Student: The target is ribosomal protein eL22 from Candida albicans: MAPVTSKKSKSVKKFVVDVAAPVENDVFDQESYVKYLVEHVKVDGIVGNLGNDISITAESDNKVVVVVSGNGSFSGKYLKYLTKKYLKKNQIRDWIRFVSVKQNQYKLQFYAVAEDDEEEEDEE

The starting nanobody is: QLQLVESGGGLVQAGGSLRLSCTASGSTRAAGWFRQGPGKEREFVAVISWSGTHTYYVDSVKGRFTISRDNAKNTLYLQMNSLKSEDTAVYYCAALEYSPSGQTYWGKGTRVTVSS

Computed backbone of the complex, before any changes:
Amino acid sequence: MAPVTSKKSKSVKKFVVDVAAPVENDVFDQESYVKYLVEHVKVDGIVGNLGNDISITAESDNKVVVVVSGNGSFSGKYLKYLTKKYLKKNQIRDWIRFVSVKQNQYKLQFYAVAEDDEEEEDEE
Amino acid sequence: QLQLVESGGGLVQAGGSLRLSCTASGSTRAAGWFRQGPGKEREFVAVISWSGTHTYYVDSVKGRFTISRDNAKNTLYLQMNSLKSEDTAVYYCAALEYSPSGQTYWGKGTRVTVSS
Repeated sequence: MAPVTSKKSKSVKKFVVDVAAPVENDVFDQESYVKYLVEHVKVDGIVGNLGNDISITAESDNKVVVVVSGNGSFSGKYLKYLTKKYLKKNQIRDWIRFVSVKQNQYKLQFYAVAEDDEEEEDEE
Repeated sequence: QLQLVESGGGLVQAGGSLRLSCTASGSTRAAGWFRQGPGKEREFVAVISWSGTHTYYVDSVKGRFTISRDNAKNTLYLQMNSLKSEDTAVYYCAALEYSPSGQTYWGKGTRVTVSS
């Protein structure tokens, strides 16, 4: 019956950041992080307006979720970039780093080595 | 401006124990220990939440080190057991100021030397 191939609908990418450890230890403010992401993600060269294609939420279980649908442009590398800037701005970069657990799944973990030199984990 | 003063460092033989203390000049939220070994970058060791109910340790010290705090005395502790030569480092107390803008403050460090 209906041809599915003629209607390209919602391709959806979902990025999850587990922030439990630093939140539980009073190092990290999940709501402040979500606010930062919302205000700094660029869409069509403009920050502060996610439109309908990108959703960033603080979820239960101490997870921050980015949902990208349709024509939204957002990558794990971009999420890592914004997160490292957030950690530096809030002067907690010495405490935690952003690490990949598996494709599109990340966590903030405590880390004593300075990662200011942009160690890249490109595996998605 | 939060000040942190560590004490308790010294020379100890491998297998021995030391207890480090860090007294803060005011209230903190997260507080923890970092260390810097000879020729190495400073690394995270342990953190404890304000209430003391959550802790986290780097893998190399799990089961050997215990972090604790006494908020009535604004004091943070690190009990170090089963010390190894690779634990030789300057140990730094670190804490986040109890404020919305919270910034990390550091002590001047206390030296721990583990000899064989």

Where do they meet?

Tutor: The site includes the target's E24 to V27, N90 to W95, and F110 to V113. Numbering is sequential along each chain, not an antibody scheme. All structures and binding effects here are predictions, so experiments might disagree.

Student: What does the nanobody variant A30Y/W50G/Q103T do?

Tutor: Originally, A30 touches target D26 and V27, W50's backbone hydrogen-bonds to D26, and Q103 meets target Q91. Computed binding goes down sharply. No reliable pose emerges, so contacts cannot explain why.

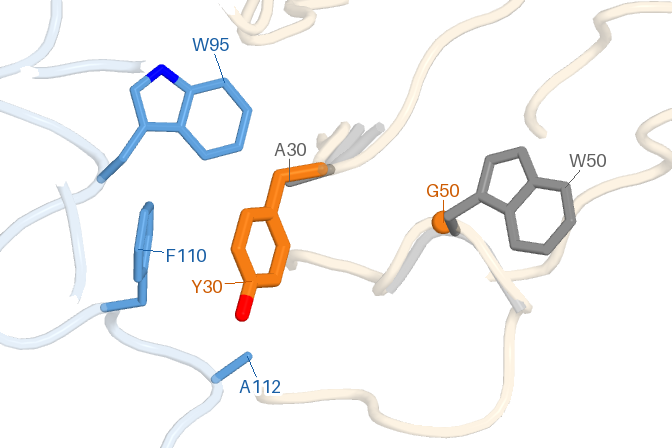
A30Y/W50G, old binder overlaid on the new pose, with target W95, F110 and A112; old side chains are gray, new ones orange and target residues blue. Each close-up shows one of several predicted models, with close polar atoms joined by dashes; the text counts only contacts that most of the models share.

Student: And A30K/S49K/A94M/Q103G?

Tutor: Besides A30 and Q103, this replaces S49, against target N25, and A94, against target W95. It is a far poorer predicted binder, with an uncertain pose. Three small residues grow, so crowding is possible.

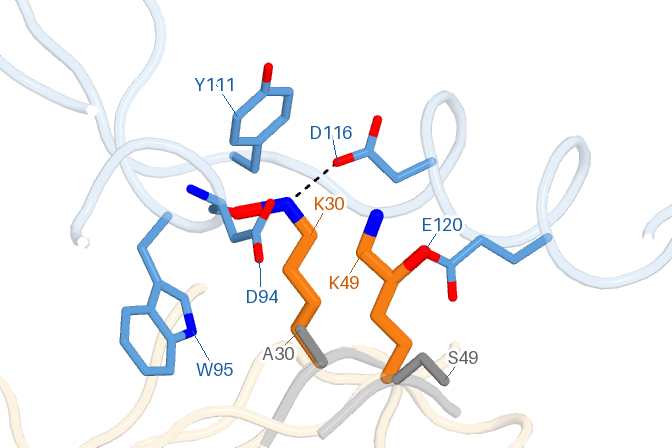
A30K/S49K, binders overlaid, with target D94, W95 and Y111.

Student: What about S49Y/H54S/T104W?

Tutor: S49 and H54 touch target N25 and E24 respectively, while T104 hydrogen-bonds to target W95 and Q91's backbone. Predicted affinity decreases greatly, and the placement is unreliable. Tryptophan probably cannot reproduce threonine's compact hydrogen bonding.

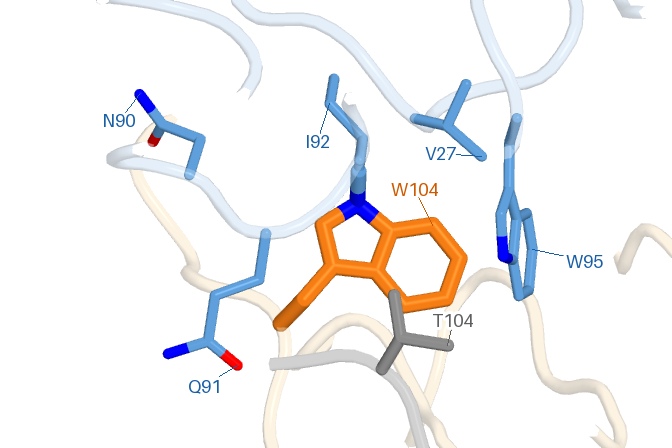
T104W with target Q91, I92 and W95.

Student: How does S49T/T55S/A94W fare?

Tutor: S49 contacts target N25, which T55 only grazes, and A94 rests on target W95. The set is predicted to be very harmful. Without a trustworthy pose, crowding at 94 is only a guess.

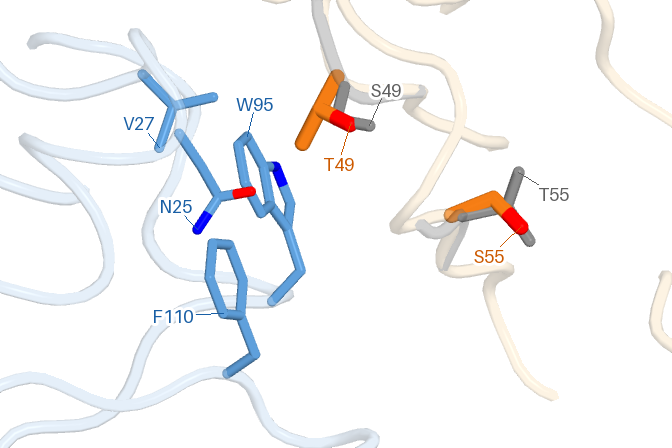
S49T/T55S, binders overlaid, with target N25, V27 and W95.

Student: And R29N/V47L/A95L?

Tutor: V47 nestles among target N25, W95 and F110; R29 and A95 make marginal contact. Computed binding goes far down, leaving no dependable pose. Leucine may fit V47's niche badly.

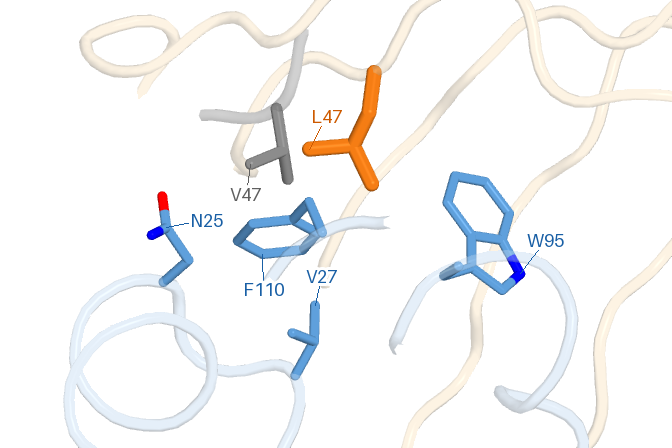
V47L with target N25, W95 and F110.

Student: What happens with R29K/V47S/S49Q/H54L?

Tutor: These four lie along target E24 to V27, with V47 also reaching W95 and F110. Predicted affinity decreases steeply. The pose is unresolved, but serine would plausibly lose valine's hydrophobic packing.

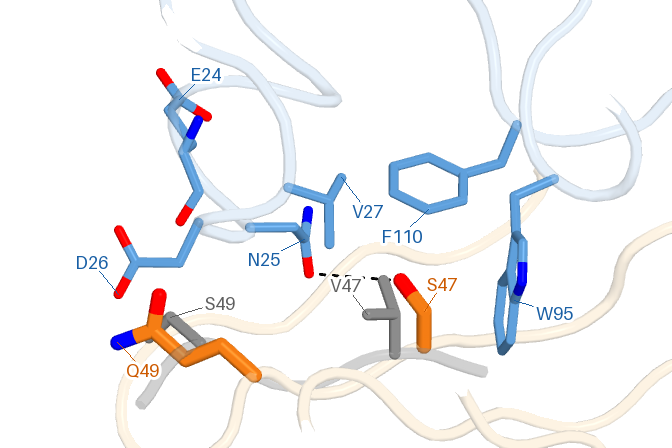
V47S/S49Q with target N25, W95 and F110.

Student: And H54Q/T55R/A94W?

Tutor: H54 meets target E24, T55 brushes target N25, and A94 touches target W95. This is a much poorer predicted binder, lacking a convincing pose. Bulk at 94 is again a suspect.

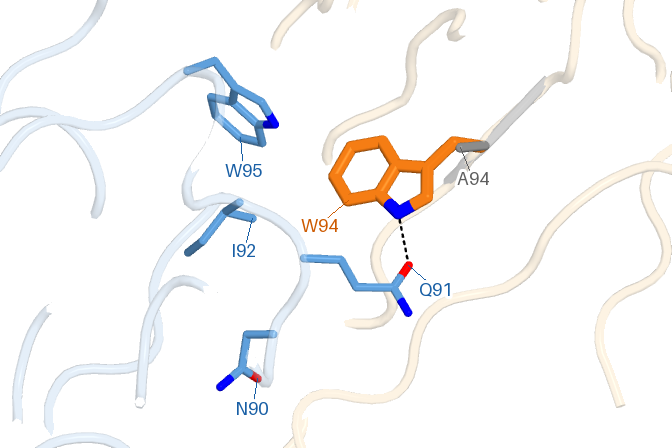
A94W, binders overlaid, with target Q91, I92 and W95.

Student: What about I48N/W50S/A94L?

Tutor: I48 skims target N25, W50's backbone bonds to target D26, and A94 contacts target W95. Computed binding goes down. S50 adds a hydrogen bond to D26 and L94 still touches W95, but binder F34 loses target D94 and W95. Leucine may disturb that neighboring packing.

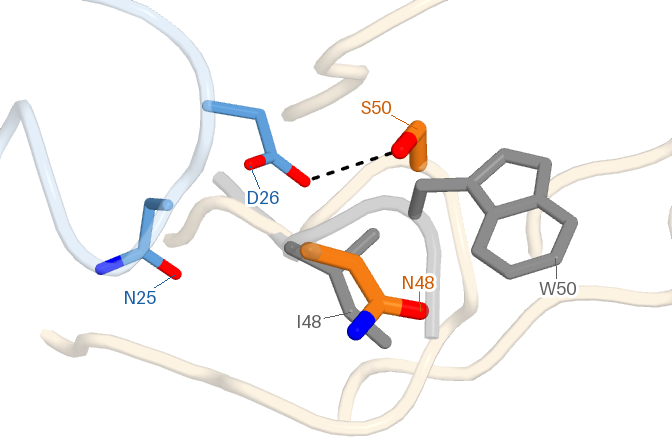
W50S/I48N with target N25 and D26.

Student: And A30G/H54S/L96I/Q103T?

Tutor: A30 touches target D26 and V27, H54 target E24, and Q103 target Q91; L96 lies against target V27, I92 and W95. Predicted affinity increases, making this the baseline. G30 forms a backbone-to-backbone hydrogen bond with D26, and S54 bonds to target N25. I96 keeps V27 and W95, T103 keeps Q91, and binder F44 gains W95. Glycine perhaps lets the backbones approach, though no substitution is tested alone.

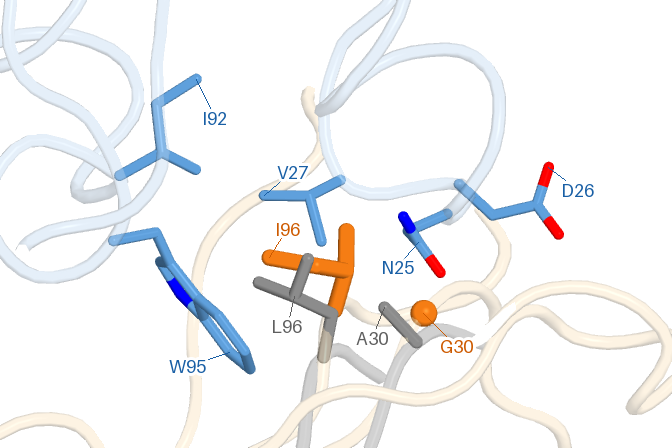
L96I/A30G with target D26, V27, I92 and W95.

Student: How does G32I/I48S/S54N/T104Q compare?

Tutor: G32 and I48 hardly touch the target, whereas S54 hydrogen-bonds to target N25, and T104 to target Q91 and W95. The combination is predicted to be severely harmful, with no credible pose. Glutamine may be too long to preserve T104's bonds.

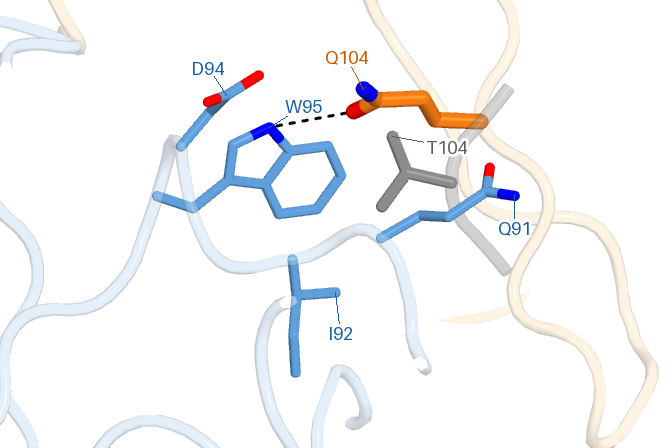
T104Q with target Q91, D94 and W95.

Student: What does A31M/P100E/S101G do?

Tutor: The old residues only graze target W95, D29 and N90, respectively. This variant is a better predicted binder and becomes the baseline. G101's backbone hydrogen-bonds to D29, E100 lightly touches target D29 and K35, and M31 stays marginal. Added flexibility may help the loop settle.

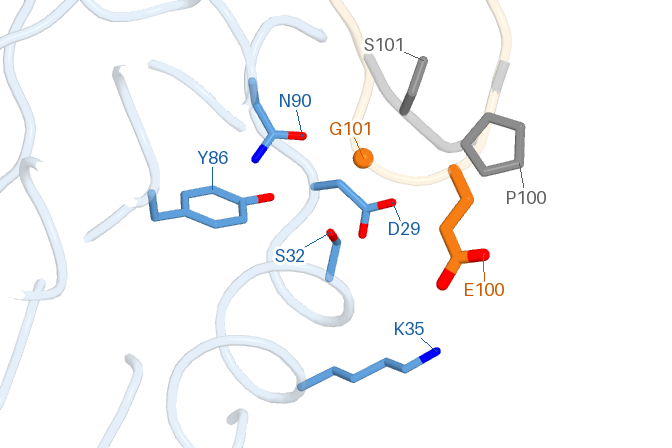
S101G/P100E with target D29, K35 and N90.

Student: And T28S/W50R/E97G?

Tutor: T28 and E97 have no steady partner; W50's backbone bonds to target D26. Computed binding goes up slightly, and all three carry forward. Their contacts are unchanged and don't explain the gain, although arginine may suit the acidic surroundings.

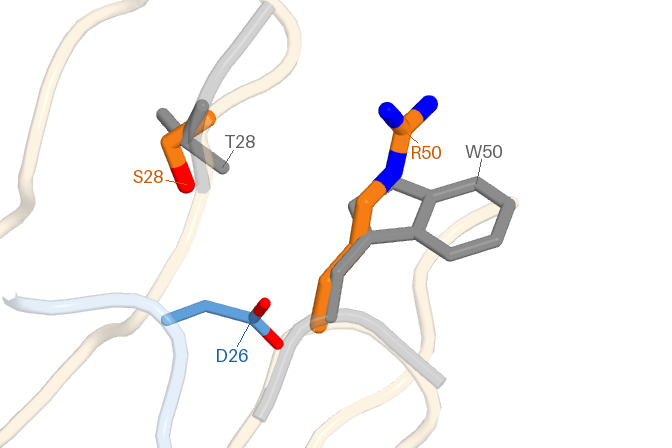
W50R/T28S with target D26.

Student: What about R29K/S54T/Y56M/I96K?

Tutor: R29 brushes target D26 and D29, S54 bonds to target N25, Y56 lies on target F110, and I96 on target V27 and W95. Predicted affinity decreases sharply. K29 contacts D26, T54 shifts to target E24, and M56 retains F110. K96 bonds to target N90's backbone, but both it and binder F44 lose W95, suggesting that a charged chain poorly replaces hydrophobic packing.

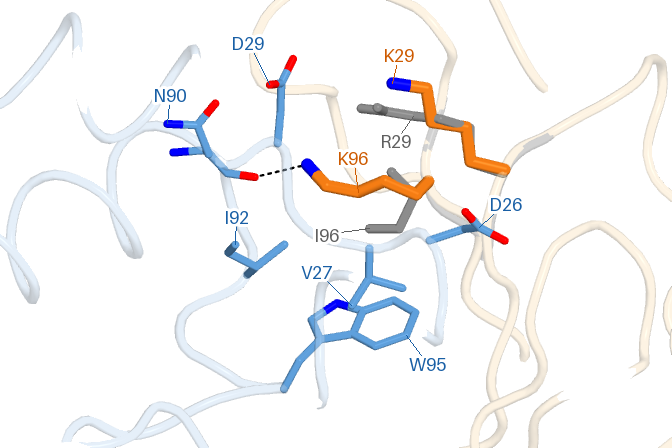
I96K/R29K with target D26, V27, N90 and W95.

Student: And M31A/S99D/E100S/G101Y?

Tutor: In this baseline, E100 forms a salt bridge with target K35. M31 grazes target W95, G101 skims target D29, S32, Y86 and N90, and S99 has no steady contact. Computed binding goes down. The bridge disappears, as does binder D59's backbone bond to target A112. Y101 brushes only N90, so tyrosine may reshape the loop.

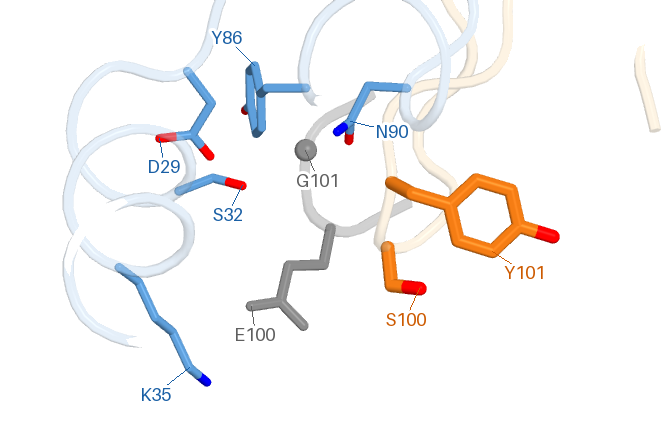
G101Y/E100S with target D29, K35 and N90.

Student: How does M31A/S54H/E100Y fare?

Tutor: M31 grazes target W95, S54 bonds to target N25, and E100 pairs with target K35. The set is predicted to be about neutral, and the baseline stays. H54 now touches target E24 and Y100 target S32, while binder D59 loses target A112. The lost bonds seem dispensable, or the new packing compensates.

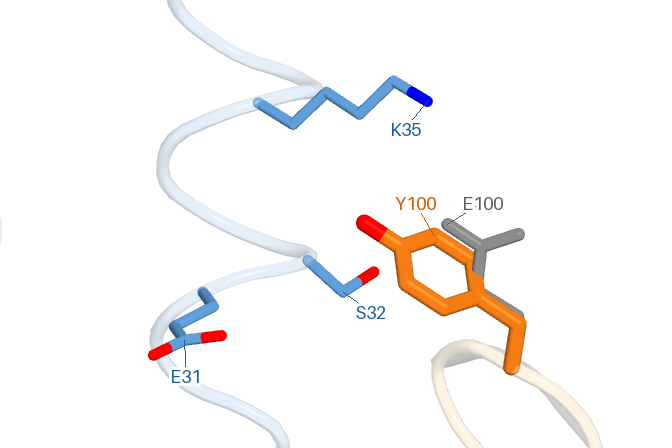
E100Y with target E31, S32 and K35.

Student: And M31A/E100P/G101P?

Tutor: E100 bridges to target K35, while M31 and G101 make light contacts. The result is a poorer predicted binder. P100 has no steady partner, and binder F44 loses target Y111. Since the previous variant tolerates M31A and losing the bridge, proline's rigidity is a plausible cause.

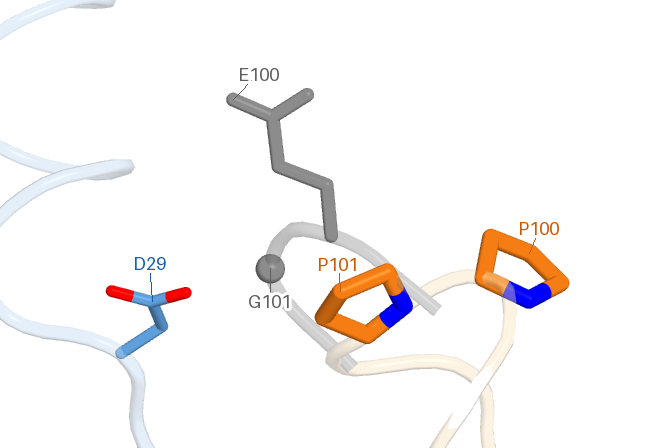
G101P/E100P, binders overlaid, with target D29.

Student: What about S54H/G97E/G101P?

Tutor: S54 bonds to target N25, G97 has no steady partner, and G101 lies near target D29 and N90. Predicted affinity decreases. H54 moves to target E24, P101 grazes only N90, and binder V58 and D59 lose target A112. Removing two glycines may restrict the loop.

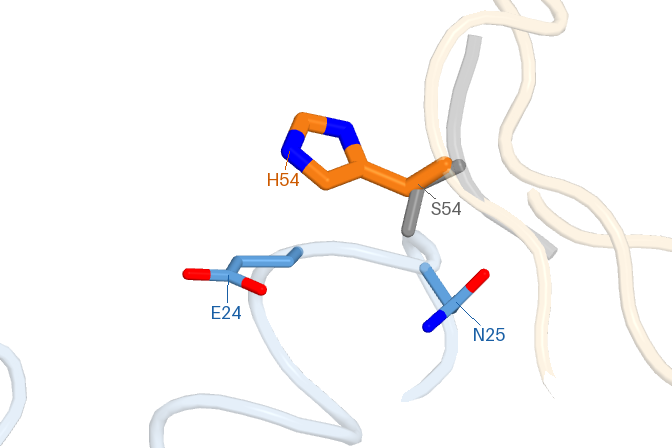
S54H with target E24 and N25.

Student: Which design comes out best overall?

Tutor: The one combining A30G/H54S/L96I/Q103T, A31M/P100E/S101G and T28S/W50R/E97G. It is a far better predicted binder than the start, with a confidently modelled interface: QLQLVESGGGLVQAGGSLRLSCTASGSSRGMGWFRQGPGKEREFVAVISRSGTSTYYVDSVKGRFTISRDNAKNTLYLQMNSLKSEDTAVYYCAAIGYSEGGTTYWGKGTRVTVSS

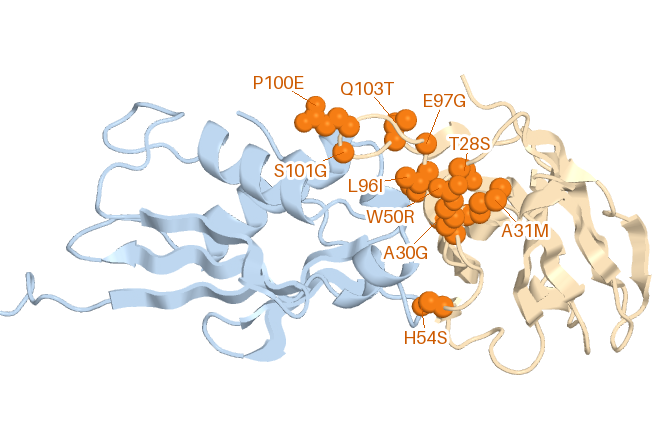
The final complex, target pale blue and binder pale orange, with substituted side chains as orange spheres.

Student: So what does this target want?

Tutor: The predictions favor a hydrophobic cradle for target W95, built from binder F34, F44, V47, A94 and I96, with T104 adding hydrogen bonds to W95 and target Q91. Binder aromatics F44 and Y56 cover target F110, and W106 meets target D94. Along target N25 and D26, they favor small residues at binder 30 and 49, with backbone hydrogen bonds from 30 and 50. Glycine appears to suit binder 101, while 31, 54 and 100 allow some variation.

They disfavor sets that enlarge binder 49 or 94, replace V47 or T104, put lysine at 96, or put proline or tyrosine at 101. Because the substitutions always come in groups, each single-position preference remains an inference.